Scientist: The target is the sulfur reduction protein DsrE from Verrucomicrobiota: MEQEQVPKARKLGILISVAPTHASFHHGLQLAAAALTAKDEVYLYCLDDAVAGVEDQRVQTLRGHGLRLFACAYACQRRKIVPGENALYGGLTLLNDVMSATDRFVSFN

The starting nanobody, numbered sequentially along its chain, is: QVQLQESGGGLVQPGGSLRLSCIASGRTSLVYTTGWFRQVPGKERTFVSGIVLDTGWTYYVNSVKGRFTISRDRAKNTVYLQMNSLKPEDTAVYYCAAKSLLRPGAYWGQGTQVTVSS

Predicted structure:
Amino acid sequence: MEQEQVPKARKLGILISVAPTHASFHHGLQLAAAALTAKDEVYLYCLDDAVAGVEDQRVQTLRGHGLRLFACAYACQRRKIVPGENALYGGLTLLNDVMSATDRFVSFN
Amino acid sequence: QVQLQESGGGLVQPGGSLRLSCIASGRTSLVYTTGWFRQVPGKERTFVSGIVLDTGWTYYVNSVKGRFTISRDRAKNTVYLQMNSLKPEDTAVYYCAAKSLLRPGAYWGQGTQVTVSS
Repeated sequence: MEQEQVPKARKLGILISVAPTHASFHHGLQLAAAALTAKDEVYLYCLDDAVAGVEDQRVQTLRGHGLRLFACAYACQRRKIVPGENALYGGLTLLNDVMSATDRFVSFN
Repeated sequence: QVQLQESGGGLVQPGGSLRLSCIASGRTSLVYTTGWFRQVPGKERTFVSGIVLDTGWTYYVNSVKGRFTISRDRAKNTVYLQMNSLKPEDTAVYYCAAKSLLRPGAYWGQGTQVTVSS
């Protein structure tokens, strides 16, 4: 129990780099769902093929439960994916800042 | 923590041009996207154009493609909206919005009026 006197929500960062059809994409979302249920703040960054999942129904449902959603703008540009309102888009600077803002950071590749 | 100030609105004839400016101040290093929205009285605010600041990637609603151009000057913390071939239906209050890691919602400016007289 790392925060016994002031129980604040932990901040979990999750990177997913594979397409929404991959098992690792699903596994990353399962971790996100569990962390949200545990009242953690969850930051999901979509890199490479995972940018196709920004509008995935599973992701958007989690966003409705508080998931903070981020996506690589370069990966979107390469894939002709127009940024919508449902994620914060950026590059490696944004990714670095998400990693620095979170207590734990894990990736699903 | 981020403040936005729009300028450049005014009265213009159909077919005319205006350039809007949005100057950001405060903790601007954490702003990753900036965009323009517009609002006609009694209606919801609607998206016009946006730019991803570190890549320069731009996006436009279909009704303004080819007429409006969004751009940025990173050194001045300023985003511009060049509005050409203006139509009466472009009449609205134009708002600048910025998204950052600092909070889930956007920061908003106070708006600048654009009026295209017929």

Colleague: Every structure and binding outcome we discuss is computed by a predictive model, with nothing measured.

Scientist: The first step changes the binder by Tyr32Leu and Lys99Thr. Does that count as a gain of binding?

Colleague: No, it is predicted to lose a great deal. In the starting design, Tyr32 in CDR1 lies against the target's Leu88, Thr93, Leu94 and Asp97, and hydrogen bonds to that aspartate. The binder's Lys99, in CDR3, bonds to the backbone of target Glu85 and leans on Leu88. Leucine has no hydroxyl and threonine lacks lysine's reach, so either could be responsible, but the variant cannot be placed reliably. The starting sequence remains the working design.

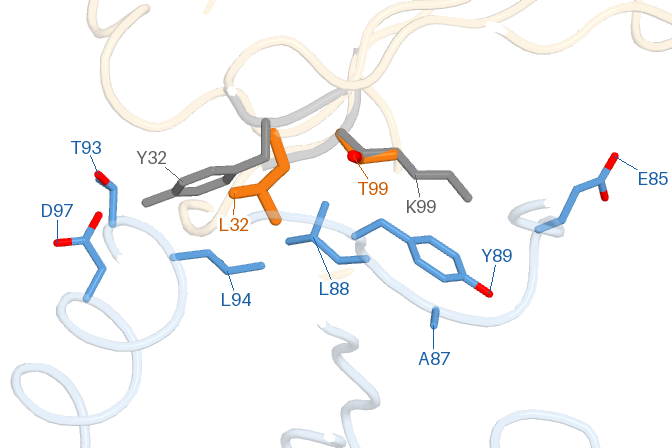
Tyr32Leu and Lys99Thr are laid onto the earlier pose, with old side chains gray, new ones orange, and target residues including Glu85, Leu88 and Asp97 blue. Only one of the repeated predictions is pictured each time, with dashes for its possible hydrogen bonds; the text counts only contacts that most of the models share.

Scientist: Does Leu101Lys with Arg103Trp, both in CDR3, reduce binding?

Colleague: Yes, predicted binding falls. The binder's Leu101 rests against target Phe70, Asp97 and Val98, with its backbone bonded to Arg68, a target residue that Arg103 only grazes. The variant has no dependable pose. A charged lysine may suit that partly hydrophobic patch poorly, though the bulky tryptophan could also contribute.

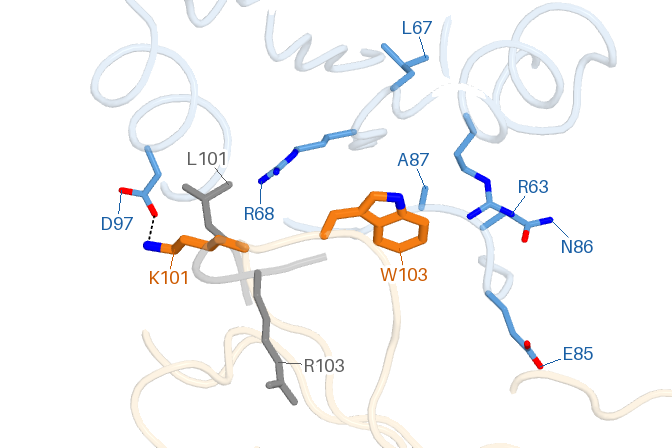
Leu101Lys and Arg103Trp appear with target residues including Arg63, Arg68, Glu85 and Asp97.

Scientist: Imagine the working design with only Tyr32Glu and Asp54Lys changed. How would its affinity compare?

Colleague: It is expected to be far lower. Asp54, in CDR2, hydrogen bonds to the backbone of target Gly91, and a lysine side chain cannot accept a bond as aspartate does. Glutamate at binder position 32 removes the ring and would put a negative charge near target Asp97. Both are plausible costs, but the new contacts are too uncertain to read.

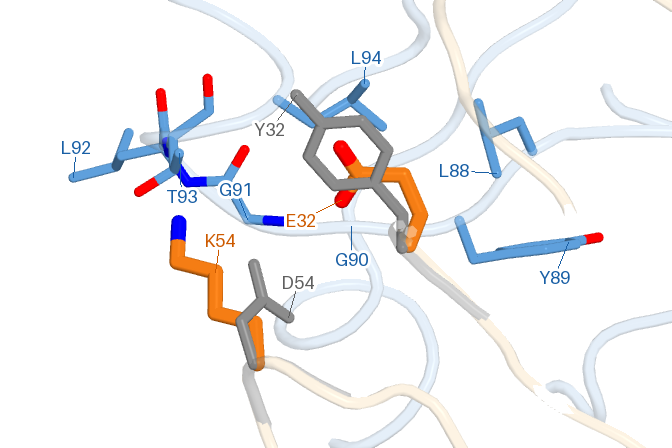
Tyr32Glu and Asp54Lys are overlaid on the earlier pose beside target residues Leu88 through Leu94.

Scientist: Should Trp57Val with Ser100Ile be considered a gain-of-binding variant?

Colleague: No, modelled binding drops sharply. Trp57 in CDR2 spreads across the target's helical Ala73, Cys76 and Gln77 and its loop residues Ile81 and Pro83. Ser100 in CDR3 only skims target Arg68 and Leu88. No trustworthy arrangement emerges for the variant. Valine probably cannot cover what tryptophan does, although the isoleucine's effect cannot be separated out.

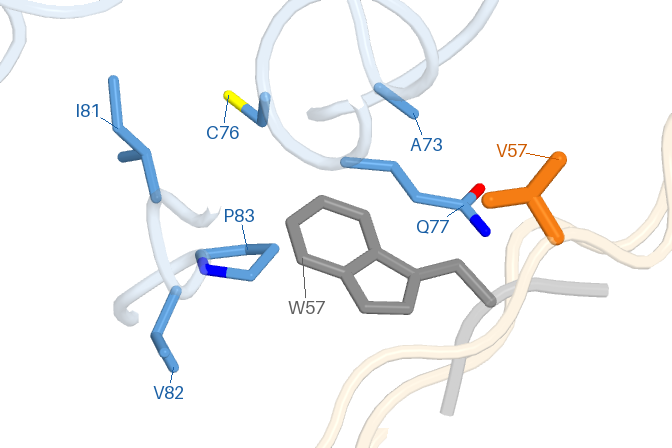
Trp57Val is shown with target Ala73, Cys76, Gln77, Ile81, Val82 and Pro83.

Scientist: Do Tyr32Met and Tyr59Phe weaken binding?

Colleague: Yes, greatly, in the prediction. Tyr59 in CDR2 touches target Val82, and phenylalanine keeps its ring. Methionine at binder position 32 gives up both the ring and the hydroxyl suited to target Asp97. That looks like the larger disruption, but the changes come together and the variant's placement is unresolved.

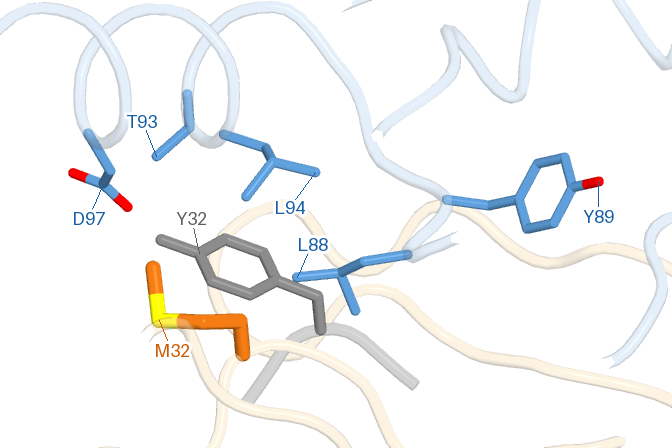
Tyr32Met is shown with target Leu88, Tyr89, Thr93, Leu94 and Asp97.

Scientist: Suppose the only differences are Asp54Thr and Leu101Ile. Where does affinity land?

Colleague: Below the working design's, as computed. Both new residues branch close to the backbone. Threonine might lose the aspartate's bond to target Gly91, and isoleucine might fit less well against target Phe70 and Val98. Without a reliable model of this complex, those remain guesses.

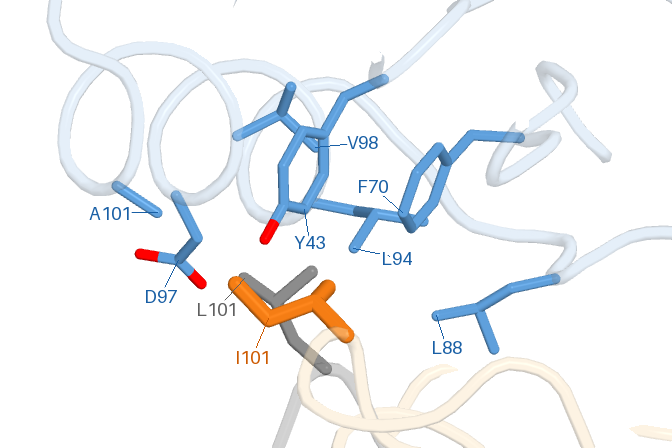
Leu101Ile appears with target residues including Tyr43, Phe70, Asp97 and Val98.

Scientist: Is Lys99Ile, on its own, a gain of binding?

Colleague: No, it brings a large predicted loss. Isoleucine offers hydrocarbon for target Leu88 but has no amine to bond with the backbone of target Glu85, and the binder no longer settles convincingly. Since this change stands alone, it suggests that lysine's length and charged tip matter here.

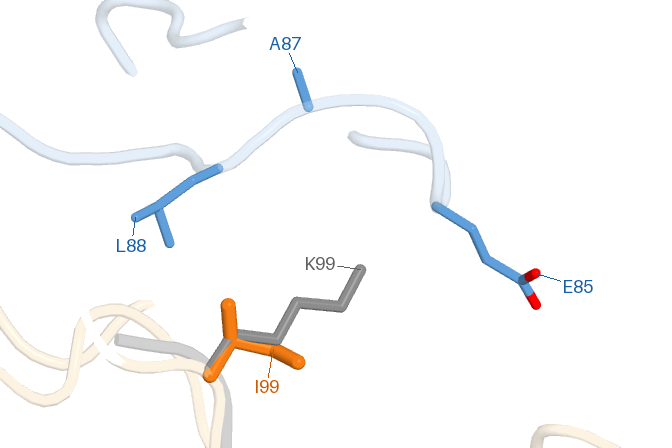
Lys99Ile is laid onto the earlier pose near target Glu85, Ala87 and Leu88.

Scientist: Does Tyr59Asn with Pro104Asn reduce binding?

Colleague: No, predicted binding increases, and both changes enter the working design. Binder position 59 trades tyrosine's contact with target Val82 for asparagine's with neighbouring Pro83. In CDR3, Pro104 rests on target Arg68, whereas Asn104 hydrogen bonds to the backbone of target Leu67. Either a better fit against the loop or the new bond could explain the gain.

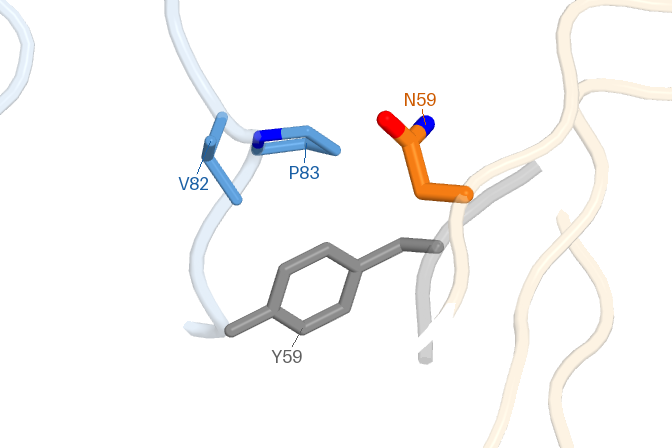
Tyr59Asn is shown beside target Val82 and Pro83.

Scientist: Picture that design with Val52Leu and Leu102Tyr. How does its affinity compare?

Colleague: It is predicted to be much lower. Val52 in CDR2 contacts target Ala73 and Tyr89, while leucine meets Ala73 and Gly90. Binder position 102 only brushes target Arg68 either way. Elsewhere, the binder's Asp54 loses target Gly90, Trp57 loses target Cys76, and Leu101 loses its backbone bond to target Arg68. Leu101 does gain target Val98, and Asn104 a bond to the backbone of target Arg63. Perhaps the added bulk nudges the interface out of register.

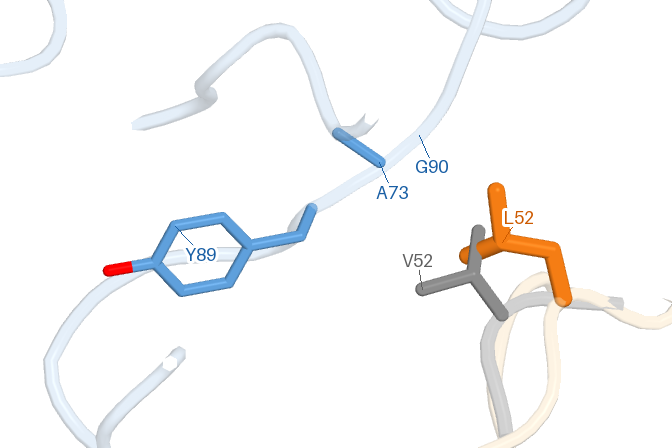
Val52Leu is shown with target Ala73, Tyr89 and Gly90.

Scientist: Should Asn59Tyr, which restores the original residue, be considered a gain of binding?

Colleague: No, computed binding falls steeply. Asparagine touches target Pro83, while tyrosine now also reaches Ala73, Cys76 and Gln77 and bonds to the Ala73 backbone. Other contacts appear, including a salt bridge from binder Arg45 to target Glu85. However, the binder's Val52 loses target Ala73 and Tyr89, and its Asp54 loses target Gly90. The ring seems to win contacts at its neighbours' expense, which supports keeping Asn59.

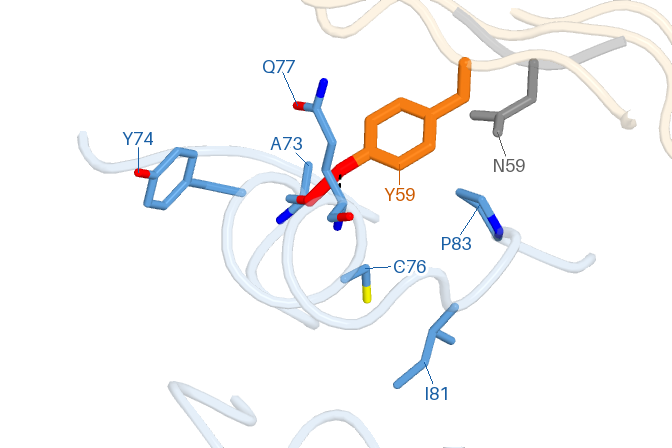
Asn59Tyr appears with target residues including Ala73, Cys76, Gln77 and Pro83.

Scientist: Does Leu101Ile alone reduce binding?

Colleague: Yes, the prediction is weaker. In the working design, Leu101 contacts target Tyr43, Phe70 and Asp97. Isoleucine keeps the latter two and the backbone bond to target Arg68, but misses Tyr43. Moving the branch toward the backbone apparently costs useful reach.

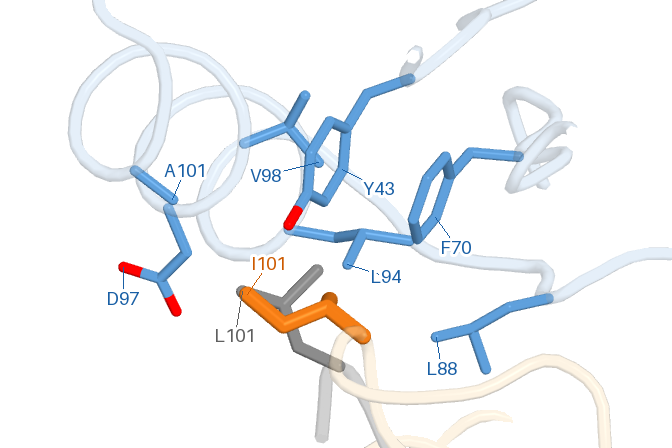
Leu101Ile is drawn among target residues including Tyr43, Phe70, Leu94 and Asp97.

Scientist: Imagine changing only Asn104Tyr. What happens to affinity?

Colleague: It is modelled as lower. The asparagine's bond to the backbone of target Leu67 disappears, and tyrosine instead lies against target Arg63 and Arg68, bonding to the Arg63 backbone. Those contacts look reasonable and do not explain the decline.

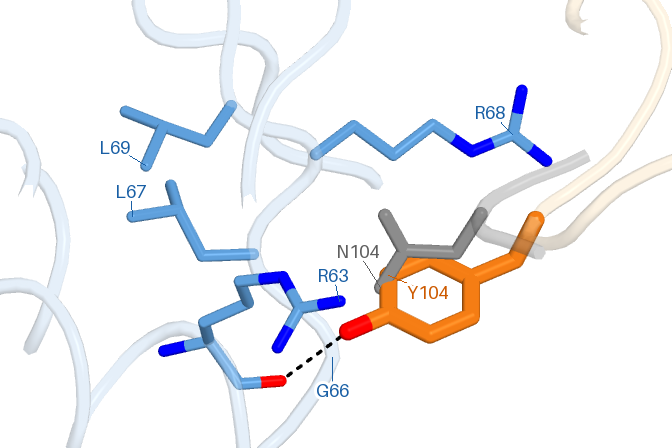
Asn104Tyr is shown with target residues including Arg63, Leu67 and Arg68.

Scientist: Is Tyr32Val with Leu102Gly a gain-of-binding variant?

Colleague: No, it is expected to bind far more weakly. Valine is probably too short to replace tyrosine against target Leu88 and Leu94, and its side chain cannot bond to Asp97. The binder's Leu102 hardly meets target Arg68, though glycine there could loosen CDR3. The model leaves the variant's position uncertain, so both ideas are inferences.

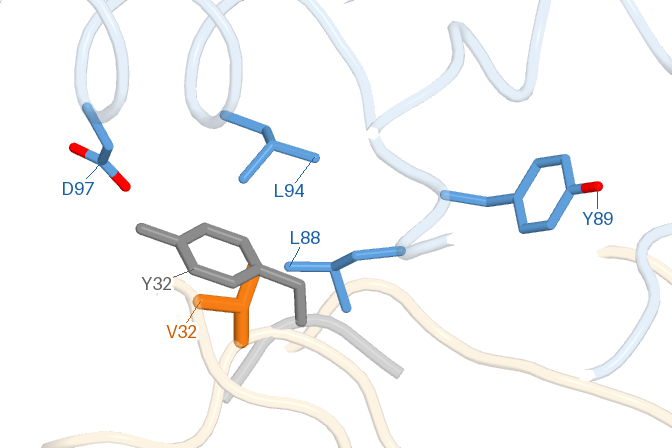
Tyr32Val is shown with target Leu88, Tyr89, Leu94 and Asp97.

Scientist: Do Lys99Tyr and Asn104Asp reduce binding?

Colleague: Yes, by a wide predicted margin. Lys99 in the working design bonds to the backbones of target Glu85 and Ala87, whereas tyrosine simply rests on target Leu88. Asp104 contacts target Arg68 but lacks the asparagine's bond to Leu67. The whole binder shifts: its Phe47 meets target Val82 and Pro83, and its Thr33 trades target Leu88 for a bond to the Tyr89 backbone. Its Val52 and Asp54 leave target Tyr89 and Gly90, respectively. The lost hydrogen bonds may be what holds the original orientation.

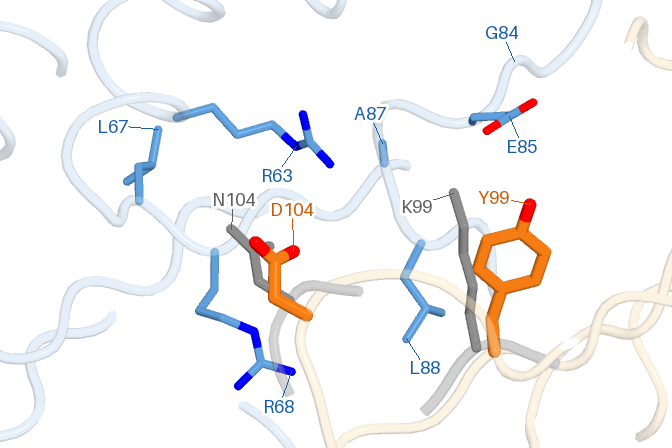
Lys99Tyr and Asn104Asp appear with target residues including Leu67, Arg68, Glu85, Ala87 and Leu88.

Scientist: Take a version differing only by Leu101Phe and Asn104Pro. How would its affinity compare?

Colleague: It is predicted to be much higher, and this becomes the working design. Phe101 keeps leucine's contacts with target Tyr43, Phe70 and Asp97 and the backbone bond to Arg68, while adding the target's Val98 and Ala101. The restored Pro104 gives up the bond to target Leu67 and rests on Arg68 again. The binder's Tyr32 gains bonds to the backbones of target Thr93 and Leu94, though its Thr33 slips off target Leu88. The larger ring plausibly fills the space between strands and helix better, but proline may share the credit.

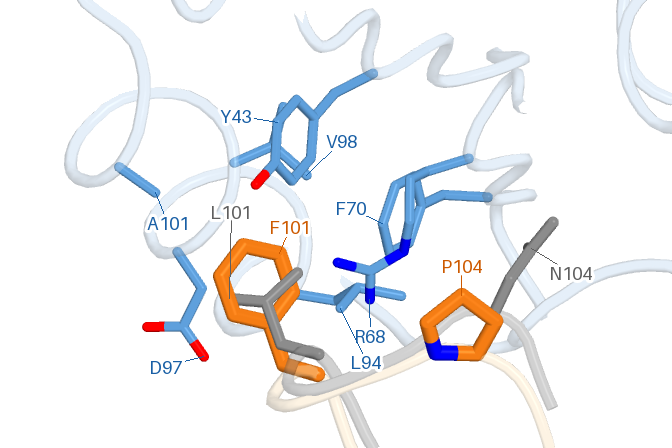
Leu101Phe and Asn104Pro appear with target residues including Tyr43, Arg68, Phe70, Val98 and Ala101.

Scientist: Should Tyr32Trp be considered a gain of binding?

Colleague: No, the modelled loss is large. Tyrosine fits against target Leu88, Thr93, Leu94 and Asp97, bonding to Asp97 and to the Thr93 and Leu94 backbones. With tryptophan, no credible bound arrangement appears. It is bigger and lacks the hydroxyl, so an aromatic ring alone seems insufficient.

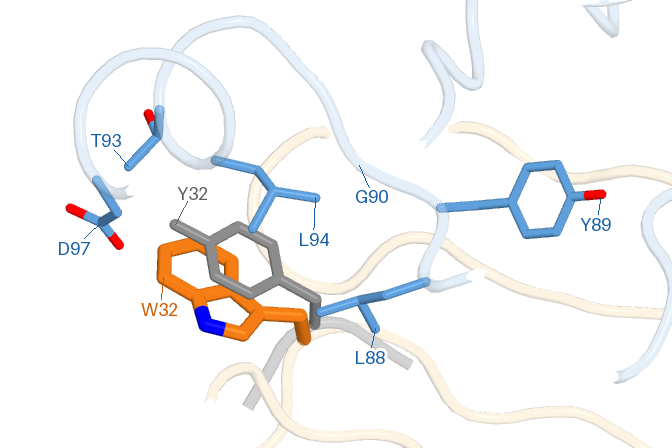
Tyr32Trp is shown with target residues including Leu88, Thr93, Leu94 and Asp97.

Scientist: Does Thr33Gln reduce binding?

Colleague: No, it raises predicted binding, and the change is kept. Thr33 in CDR1 scarcely reaches target Leu88 and Tyr89. Glutamine lies against both and hydrogen bonds to the Tyr89 backbone, probably because its extra length brings an amide to that strand. Meanwhile, the binder's Lys99 switches its bond from the backbone of target Glu85 to that of Ala87.

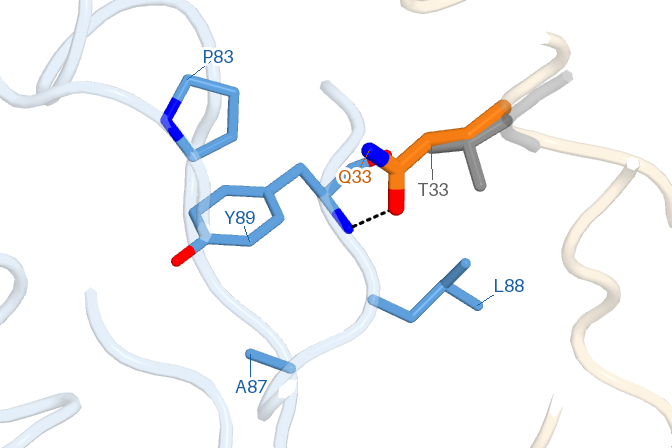
Thr33Gln is shown with target Pro83, Ala87, Leu88 and Tyr89.

Scientist: Which design comes out best overall?

Colleague: The one carrying Thr33Gln, Tyr59Asn and Leu101Phe, with position 104 back at proline. Its interface is modelled with confidence, and its predicted binding is far better than the starting design's. Its sequence is: QVQLQESGGGLVQPGGSLRLSCIASGRTSLVYQTGWFRQVPGKERTFVSGIVLDTGWTNYVNSVKGRFTISRDRAKNTVYLQMNSLKPEDTAVYYCAAKSFLRPGAYWGQGTQVTVSS

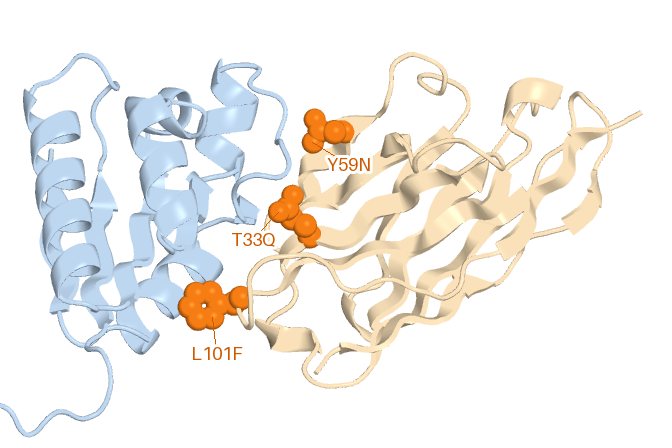
The whole final complex shows the target in pale blue and the binder in pale orange, with side chains that differ from the start as orange spheres.

Scientist: So what does this target want from a binder?

Colleague: The predictions favor well-fitted aromatic residues at three binder positions. Tyr32 combines a ring against target Leu88 with hydrogen bonds to the helix bearing Asp97. Trp57 covers the target's helix and loop around Cys76 and Ile81. Phe101 reaches from target Tyr43 and Phe70 to Val98 and Ala101, and does well alongside the binder's Pro104.

Around these, they favor polar side chains that reach the target's backbone: the binder's Gln33, Asp54 and Lys99 bond to target Tyr89, Gly91 and Ala87, respectively. Compact residues, Val52 and Asn59, appear to let CDR2 sit properly.

In the binder, they argue against isoleucine at 99 or 101 and a return to tyrosine at 59, and tyrosine at 104 does worse than asparagine. Every variant replacing Tyr32 fares far worse, although only tryptophan is tried alone. Warnings against enlarging Val52, shrinking Trp57, replacing Asp54 or putting a charge at 101 rest on paired changes and are less certain. Extra contacts do not guarantee stronger predicted binding, especially when they displace those a neighbour already makes.